Nanobody design against plastocyanin

The target is plastocyanin: MSSPAFAATIKLGGDNGELGFYPPSITVKAGETIEFVNNKAFPHNVVFDEDNVPAGVNVDAISHEDYLNGPGEKVTNKFDTPGTYGYYCEPHQGAGMAGKIIVQ

The starting nanobody, numbered sequentially like the target, is: QVQLQESGGGLVQAGGSLRLSCAVSGITISDYFNYWYRQAPGKQRELVAIITPDGKTHYADSAKGRFTISRDNTKNTVYLQMDNLKPEDTAVYYCNAALKYYNYWGQGTQVTVSS

A model of the two together, with the target as the first chain:
Amino acid sequence: MSSPAFAATIKLGGDNGELGFYPPSITVKAGETIEFVNNKAFPHNVVFDEDNVPAGVNVDAISHEDYLNGPGEKVTNKFDTPGTYGYYCEPHQGAGMAGKIIVQ
Amino acid sequence: QVQLQESGGGLVQAGGSLRLSCAVSGITISDYFNYWYRQAPGKQRELVAIITPDGKTHYADSAKGRFTISRDNTKNTVYLQMDNLKPEDTAVYYCNAALKYYNYWGQGTQVTVSS
Repeated sequence: MSSPAFAATIKLGGDNGELGFYPPSITVKAGETIEFVNNKAFPHNVVFDEDNVPAGVNVDAISHEDYLNGPGEKVTNKFDTPGTYGYYCEPHQGAGMAGKIIVQ
Repeated sequence: QVQLQESGGGLVQAGGSLRLSCAVSGITISDYFNYWYRQAPGKQRELVAIITPDGKTHYADSAKGRFTISRDNTKNTVYLQMDNLKPEDTAVYYCNAALKYYNYWGQGTQVTVSS
């Protein structure tokens, strides 16, 4: 029995230190696992906004508020409810560091 | 009519100190995350320090142990105390107040550190 692979990997910070999620938008199927990997320009985190997730989703349960401070540090998410999930980097929200996951 | 106005920049010798101020009107600073960013010529804007609504502070590695972010809620002002300044700290420093969809920037103040 093989373990499921990650459906997608999202980099926190671009390879040249850009303040963004790479890719900034992805589409996955419900039940697939997404990996967020700390890359450059840390600290970063991944916070979901209750105004930008499907109804009934607990943003506290899916957010990763602790800061990622080193390269290669990672967190994962699995989304069971279809819809669009908006998220942002709290340390860099003023710089517009935000992303979107579309779950089908 | 939200305004963030930085002051306290200038020319300073290496090893010296400066205190930057960010006077804020139109919002209450303790309702927001307050940040200092800096940008040197030809480089990307980088985070320096954060103070959260509940008063917790965080610093970039380049600032730890030398810089201190603080605020005075009665004056609605955010501060950055910069000690032991180095030439690599030369940049325009910006204050920023942000929470979710609300995002406000100052115009910046120049800090120049000579060797």

All structures and binding effects here are computed predictions, and however believable, none has been measured.

With N103E in the binder's CDR3, the modelled interface deteriorates sharply from the starting baseline. Asn103 rests against target Gly94 and hydrogen-bonds to its backbone, whereas the mutant cannot be placed reliably on the target. Glutamate is longer, negatively charged and unable to donate a hydrogen bond, any of which could spoil this contact.

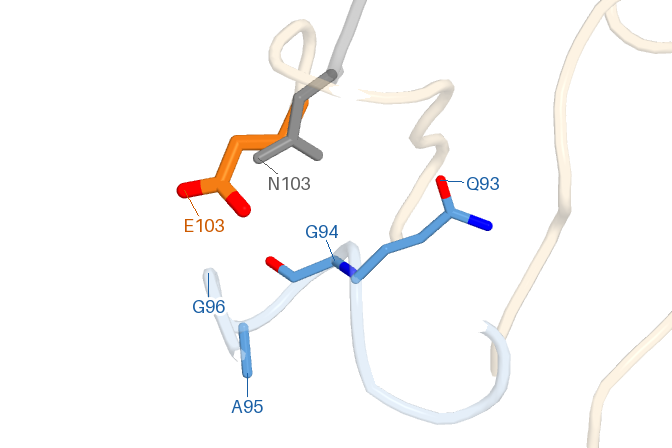
N103E is shown by target Gln93, Gly94, Ala95 and Gly96, with the old side chain gray, the new one orange and target residues blue. In every panel, a dashed line is a polar contact in that particular model; the description keeps to bonds found in a majority of the models.

F33N+I50D also makes the modelled interface deteriorate severely. In the baseline, Phe33 in CDR1 lies against target Glu90, and Ile50 in CDR2 against target Tyr67 and Pro91. The mutant has no dependable binding position. Both changes trade nonpolar surface for a small polar group, but their effects cannot be separated.

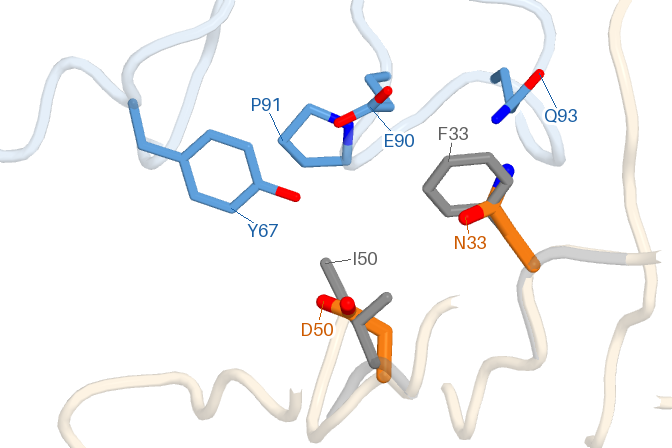
I50D and F33N are laid onto the earlier pose, with target Tyr67, Glu90, Pro91 and Gln93.

The modelled interface improves with I50F+H58F, both in CDR2. Phe50 keeps isoleucine's contacts with target Tyr67 and Pro91 and also reaches Pro43, while Phe58 meets Tyr67 as histidine did. Tyrosine and proline rings make good partners for nonpolar side chains, so fuller coverage of this patch may explain the gain, though neither change can claim it alone. Both enter the baseline.

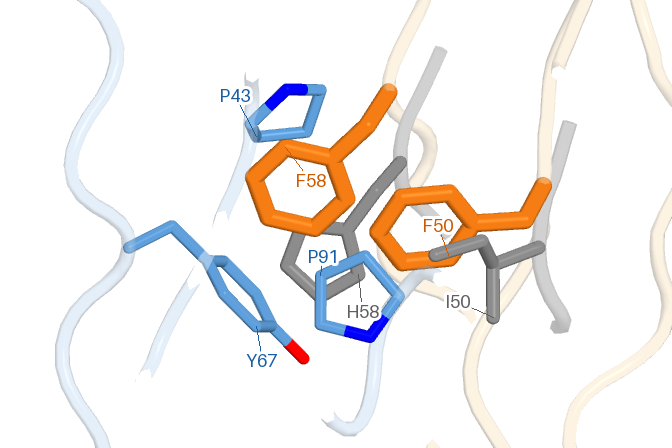
I50F and H58F are shown with target Pro43, Tyr67 and Pro91.

N96H, at the base of CDR3, causes a large deterioration of the modelled interface. The binder's Asn96 only grazes target Gly94, yet with histidine there the complex is no longer predicted with confidence. The ring may crowd a tight space or disturb the loop, but so faint a contact does not settle the cause.

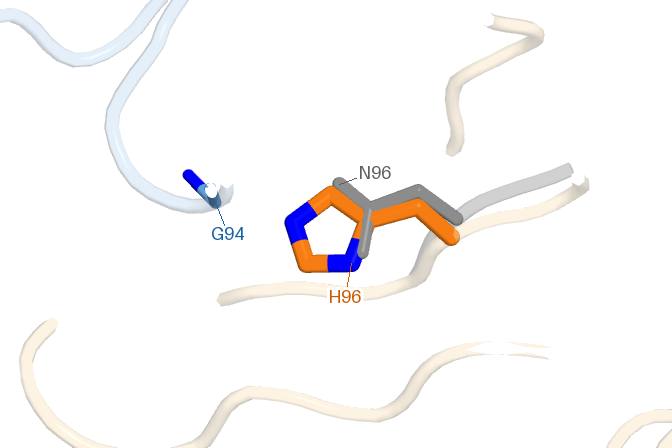
N96H is shown beside target Gly94.

P53I leaves the modelled interface essentially unchanged. Neither proline nor isoleucine at this CDR2 position touches the target consistently, so the new side chain apparently has little to contribute. The baseline keeps Pro53.

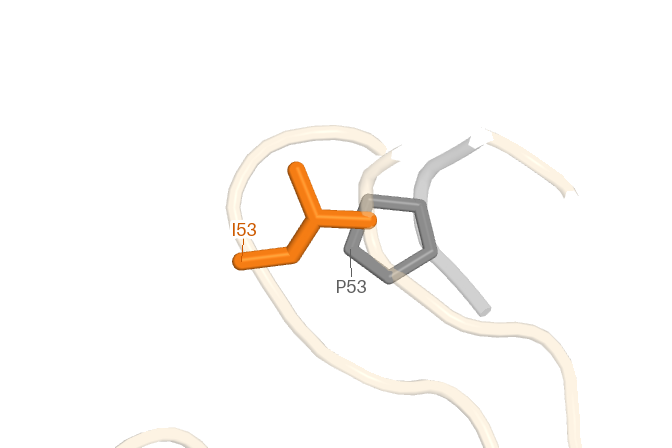
P53I is shown with no target residue near enough to draw.

Under F33I, the modelled interface deteriorates greatly. The Phe33 ring lies against target Glu90, while the isoleucine mutant finds no reliable position. Isoleucine is still hydrophobic, which suggests that the ring's size or flat shape matters.

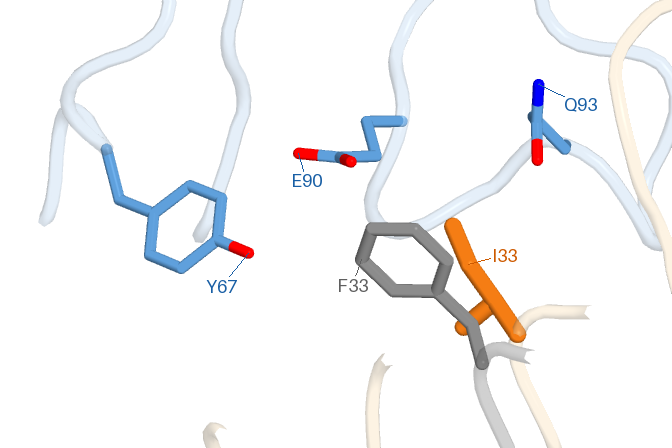
F33I is shown with target Tyr67, Glu90 and Gln93.

F33L likewise brings a steep deterioration in the modelled interface. The ring against target Glu90 is again gone, and the binder's placement becomes uncertain. Leucine branches farther from the backbone than isoleucine, so branching position seems less important than the missing ring.

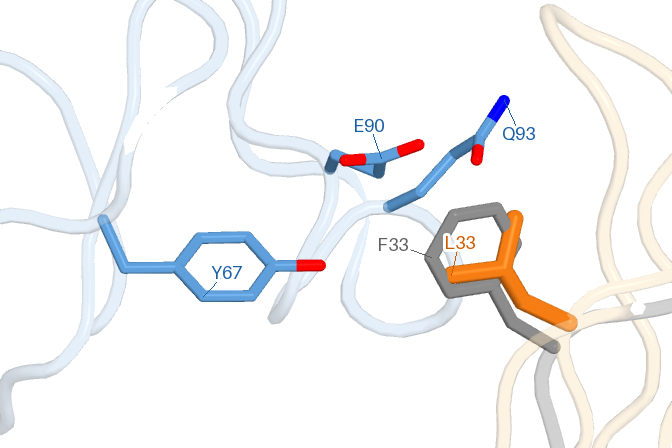
F33L is shown with target Tyr67, Glu90 and Gln93.

For F33H+N103H, the modelled interface deteriorates, though less drastically. His33 preserves the contact with target Glu90 and adds a hydrogen bond to it. His103 still touches target Gly94 but loses asparagine's bond to its backbone. A flat ring at 33 may be what keeps the complex in place, but the cost could come from either change. The baseline retains Phe33 and Asn103.

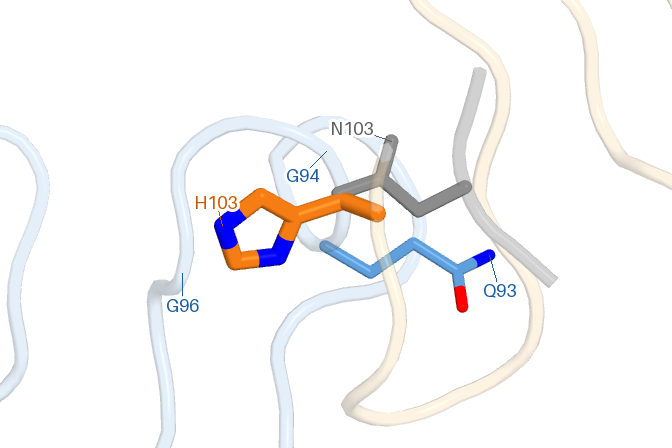
N103H, one of the two changes, is shown with target Gln93, Gly94 and Gly96.

The modelled interface deteriorates heavily with F58R. Phe58 sits against target Tyr67, and the arginine mutant yields no trustworthy arrangement of the two proteins. Although arginine can stack on aromatic rings, its long, charged side chain seems poorly suited to this spot.

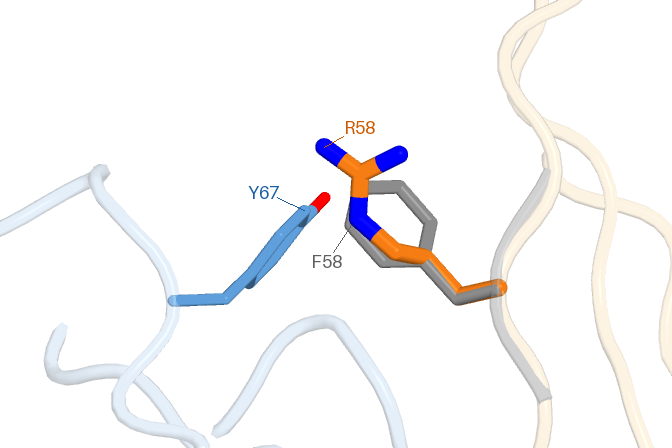
F58R is laid onto the earlier pose, beside target Tyr67.

F33E produces a major deterioration of the modelled interface. Phenylalanine's contact with target Glu90 gives way to an uncertain binding position. Besides removing the ring, the change puts one negative charge near another, probably adding repulsion.

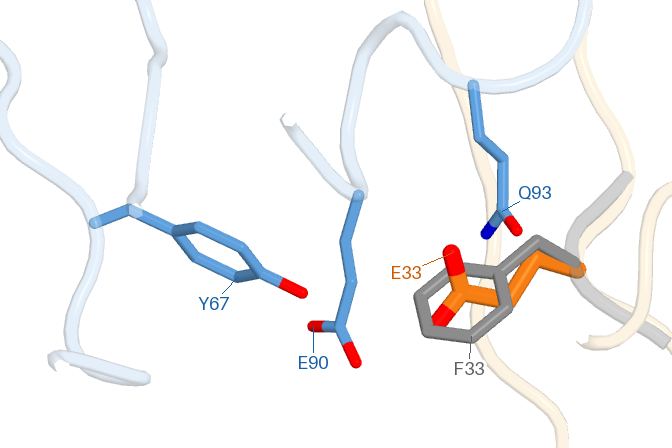
F33E is laid onto the earlier pose, with target Tyr67, Glu90 and Gln93.

With Y101K in CDR3, the modelled interface improves. Tyr101 hydrogen-bonds to target Asp49 and Asp51, whereas Lys101 makes no lasting contact, so direct contacts do not explain the gain. A flexible positive charge might be drawn to these acidic residues without settling on either. Lys101 joins the baseline.

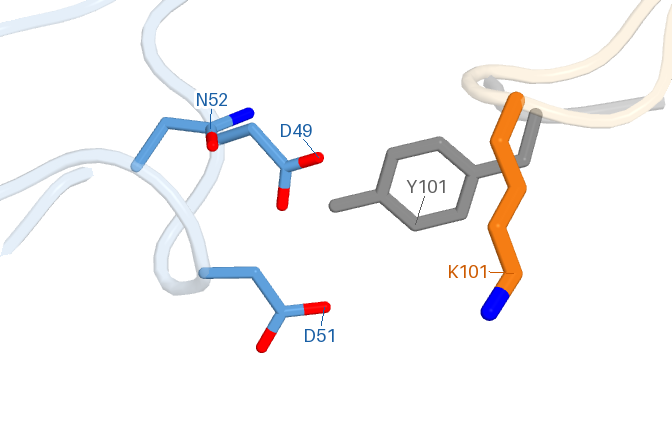
Y101K is shown with target Asp49, Asp51 and Asn52.

Y35G in CDR1 makes the modelled interface deteriorate dramatically. Tyr35 lies against target Pro91 and hydrogen-bonds to both Gln93 and the backbone of Glu90. Glycine, having no side chain, keeps none of this, and the binder's Tyr37 also loses its contact with target His92. Tyr35 therefore seems to help seat the surrounding surface too.

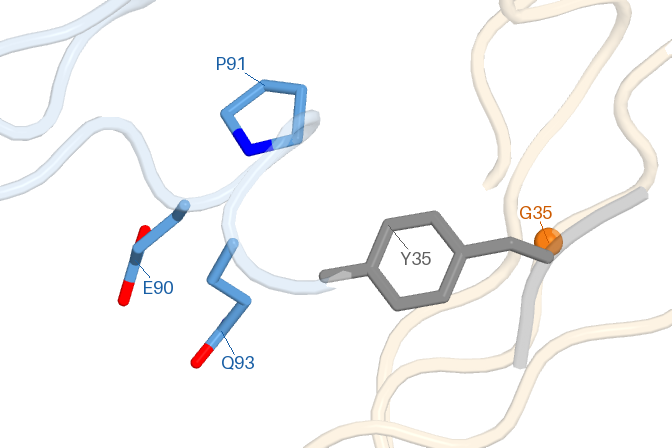
Y35G is shown with target Glu90, Pro91 and Gln93.

F58I improves the modelled interface and is carried into the baseline. Isoleucine touches target Tyr67 just as phenylalanine does, so the contacts offer no clear reason. An aromatic ring is apparently unnecessary here, and a compact nonpolar side chain may fit more comfortably.

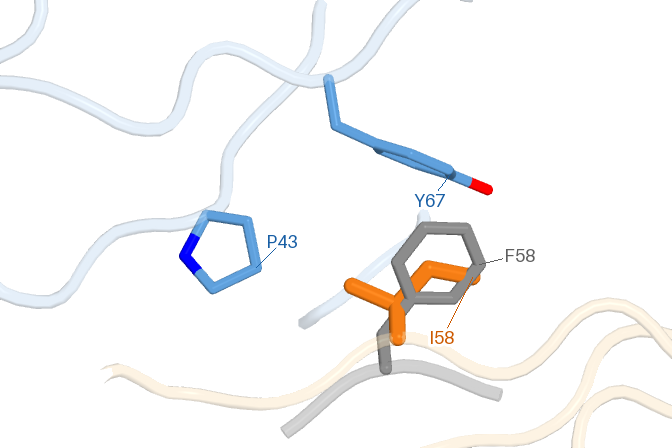
F58I is shown with target Pro43 and Tyr67.

The modelled interface deteriorates with I58L. Leu58 keeps the contact with target Tyr67 and even adds one with Pro43, so touching more residues is no guarantee of a gain. The two side chains are isomers, and isoleucine's branching may better suit the local shape or the binder's strand. Ile58 stays.

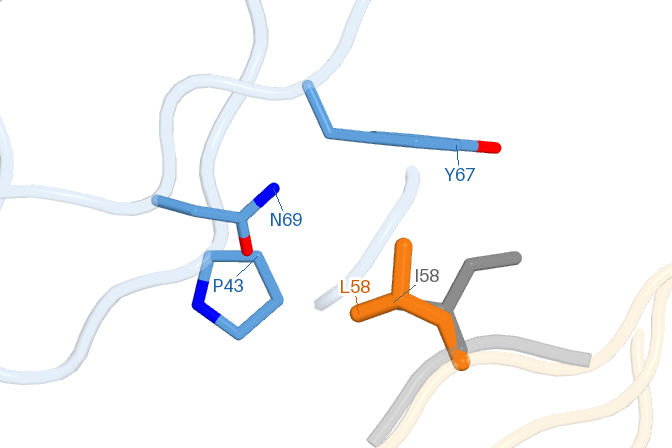
I58L is shown with target Pro43, Tyr67 and Asn69.

F50A+K100V leads to a severe deterioration of the modelled interface. In the baseline, Phe50 covers target Tyr67 and Pro91, while Lys100 in CDR3 lies against target Asp49 and bonds to Gln93 through its own backbone. The mutant cannot be positioned with confidence. Losing the ring, or the positive charge beside an aspartate, could each be responsible.

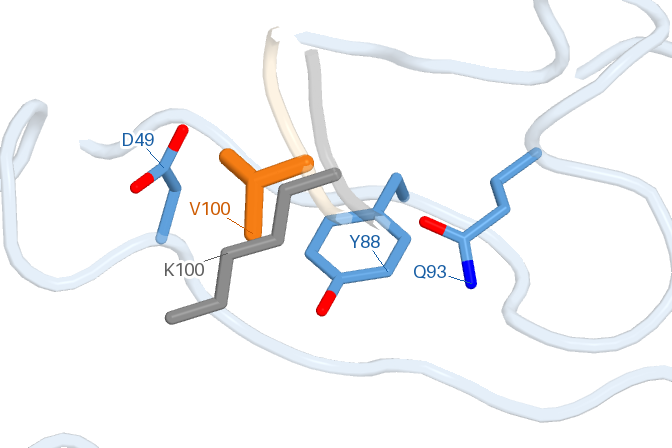
K100V, one of the two changes, is shown with target Asp49, Tyr88 and Gln93.

With Y35L, the modelled interface deteriorates by a wide margin. Leucine still touches target Pro91 but cannot form tyrosine's hydrogen bonds to the Glu90 backbone and Gln93. A new contact between binder Thr52 and target Tyr67 does not compensate. Together with the glycine result, this suggests that position 35 needs tyrosine's reach and hydroxyl as well as nonpolar bulk.

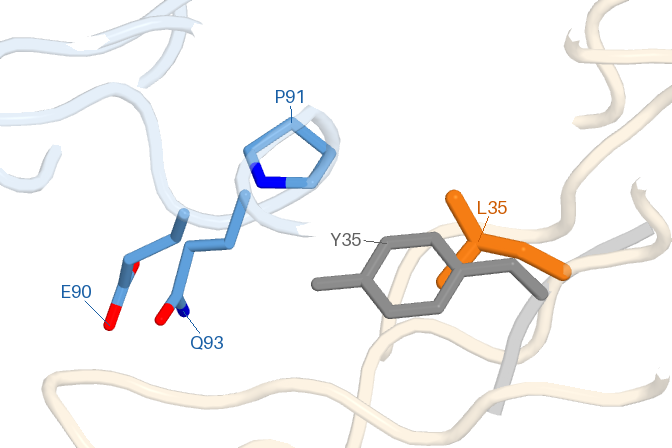
Y35L is shown with target Glu90, Pro91 and Gln93.

Y35E+F50Y makes the modelled interface deteriorate strongly, and no reliable complex emerges. Glutamate replaces the ring against target Pro91 and its hydrogen-bonding hydroxyl with a negative charge near Glu90. Tyr50 adds a hydroxyl to the ring that meets target Tyr67 and Pro91. The other losses at 35 make Y35E the likelier cause, but F50Y is not tested alone.

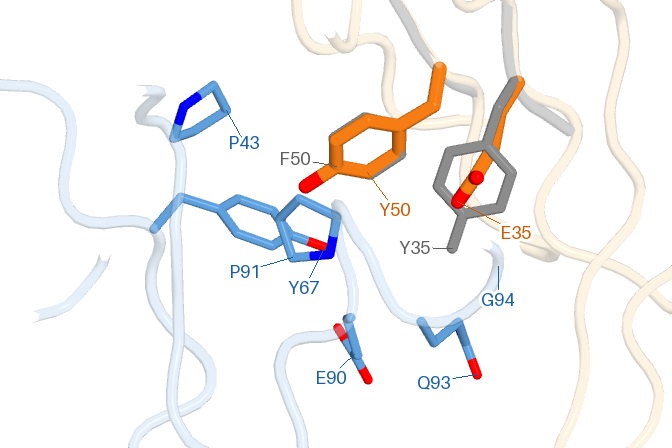
F50Y and Y35E are laid onto the earlier pose, with target Pro43, Tyr67, Glu90, Pro91, Gln93 and Gly94.

The best design overall carries I50F+H58I+Y101K, and its modelled interface is confidently predicted and greatly improved over the start. Its sequence is: QVQLQESGGGLVQAGGSLRLSCAVSGITISDYFNYWYRQAPGKQRELVAFITPDGKTIYADSAKGRFTISRDNTKNTVYLQMDNLKPEDTAVYYCNAALKKYNYWGQGTQVTVSS

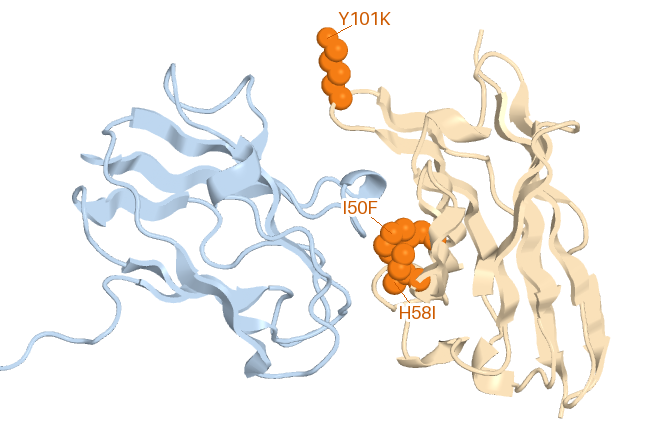
The final complex has the target in pale blue, the binder in pale orange and side chains that differ from the start as orange spheres.

The predictions favor a binder that grips the target stretch from Glu90 to Ala95. Position 33 prefers phenylalanine against Glu90, and position 35 tyrosine, which both covers Pro91 and forms hydrogen bonds. Asparagine is favored at 103, bonding to the Gly94 backbone, and at nearby 96. The binder's Tyr37 and Trp105 add bonds to the target backbone, while Gln44, Leu47 and Ala98 contact target Glu18, Pro43 with His92, and Gln93 respectively, though none of these five is varied.

On the target's Tyr67 and Pro91 patch, the predictions favor nonpolar side chains, with phenylalanine at 50 and specifically isoleucine at 58. Near target Asp49 and Asp51, they favor lysine at 101 and keeping Lys100, although the latter is changed only as part of a pair. They argue against glutamate at 33 or 103, aliphatic replacements for the rings at 33 and 35, glycine at 35, histidine at 96, and arginine or leucine at 58.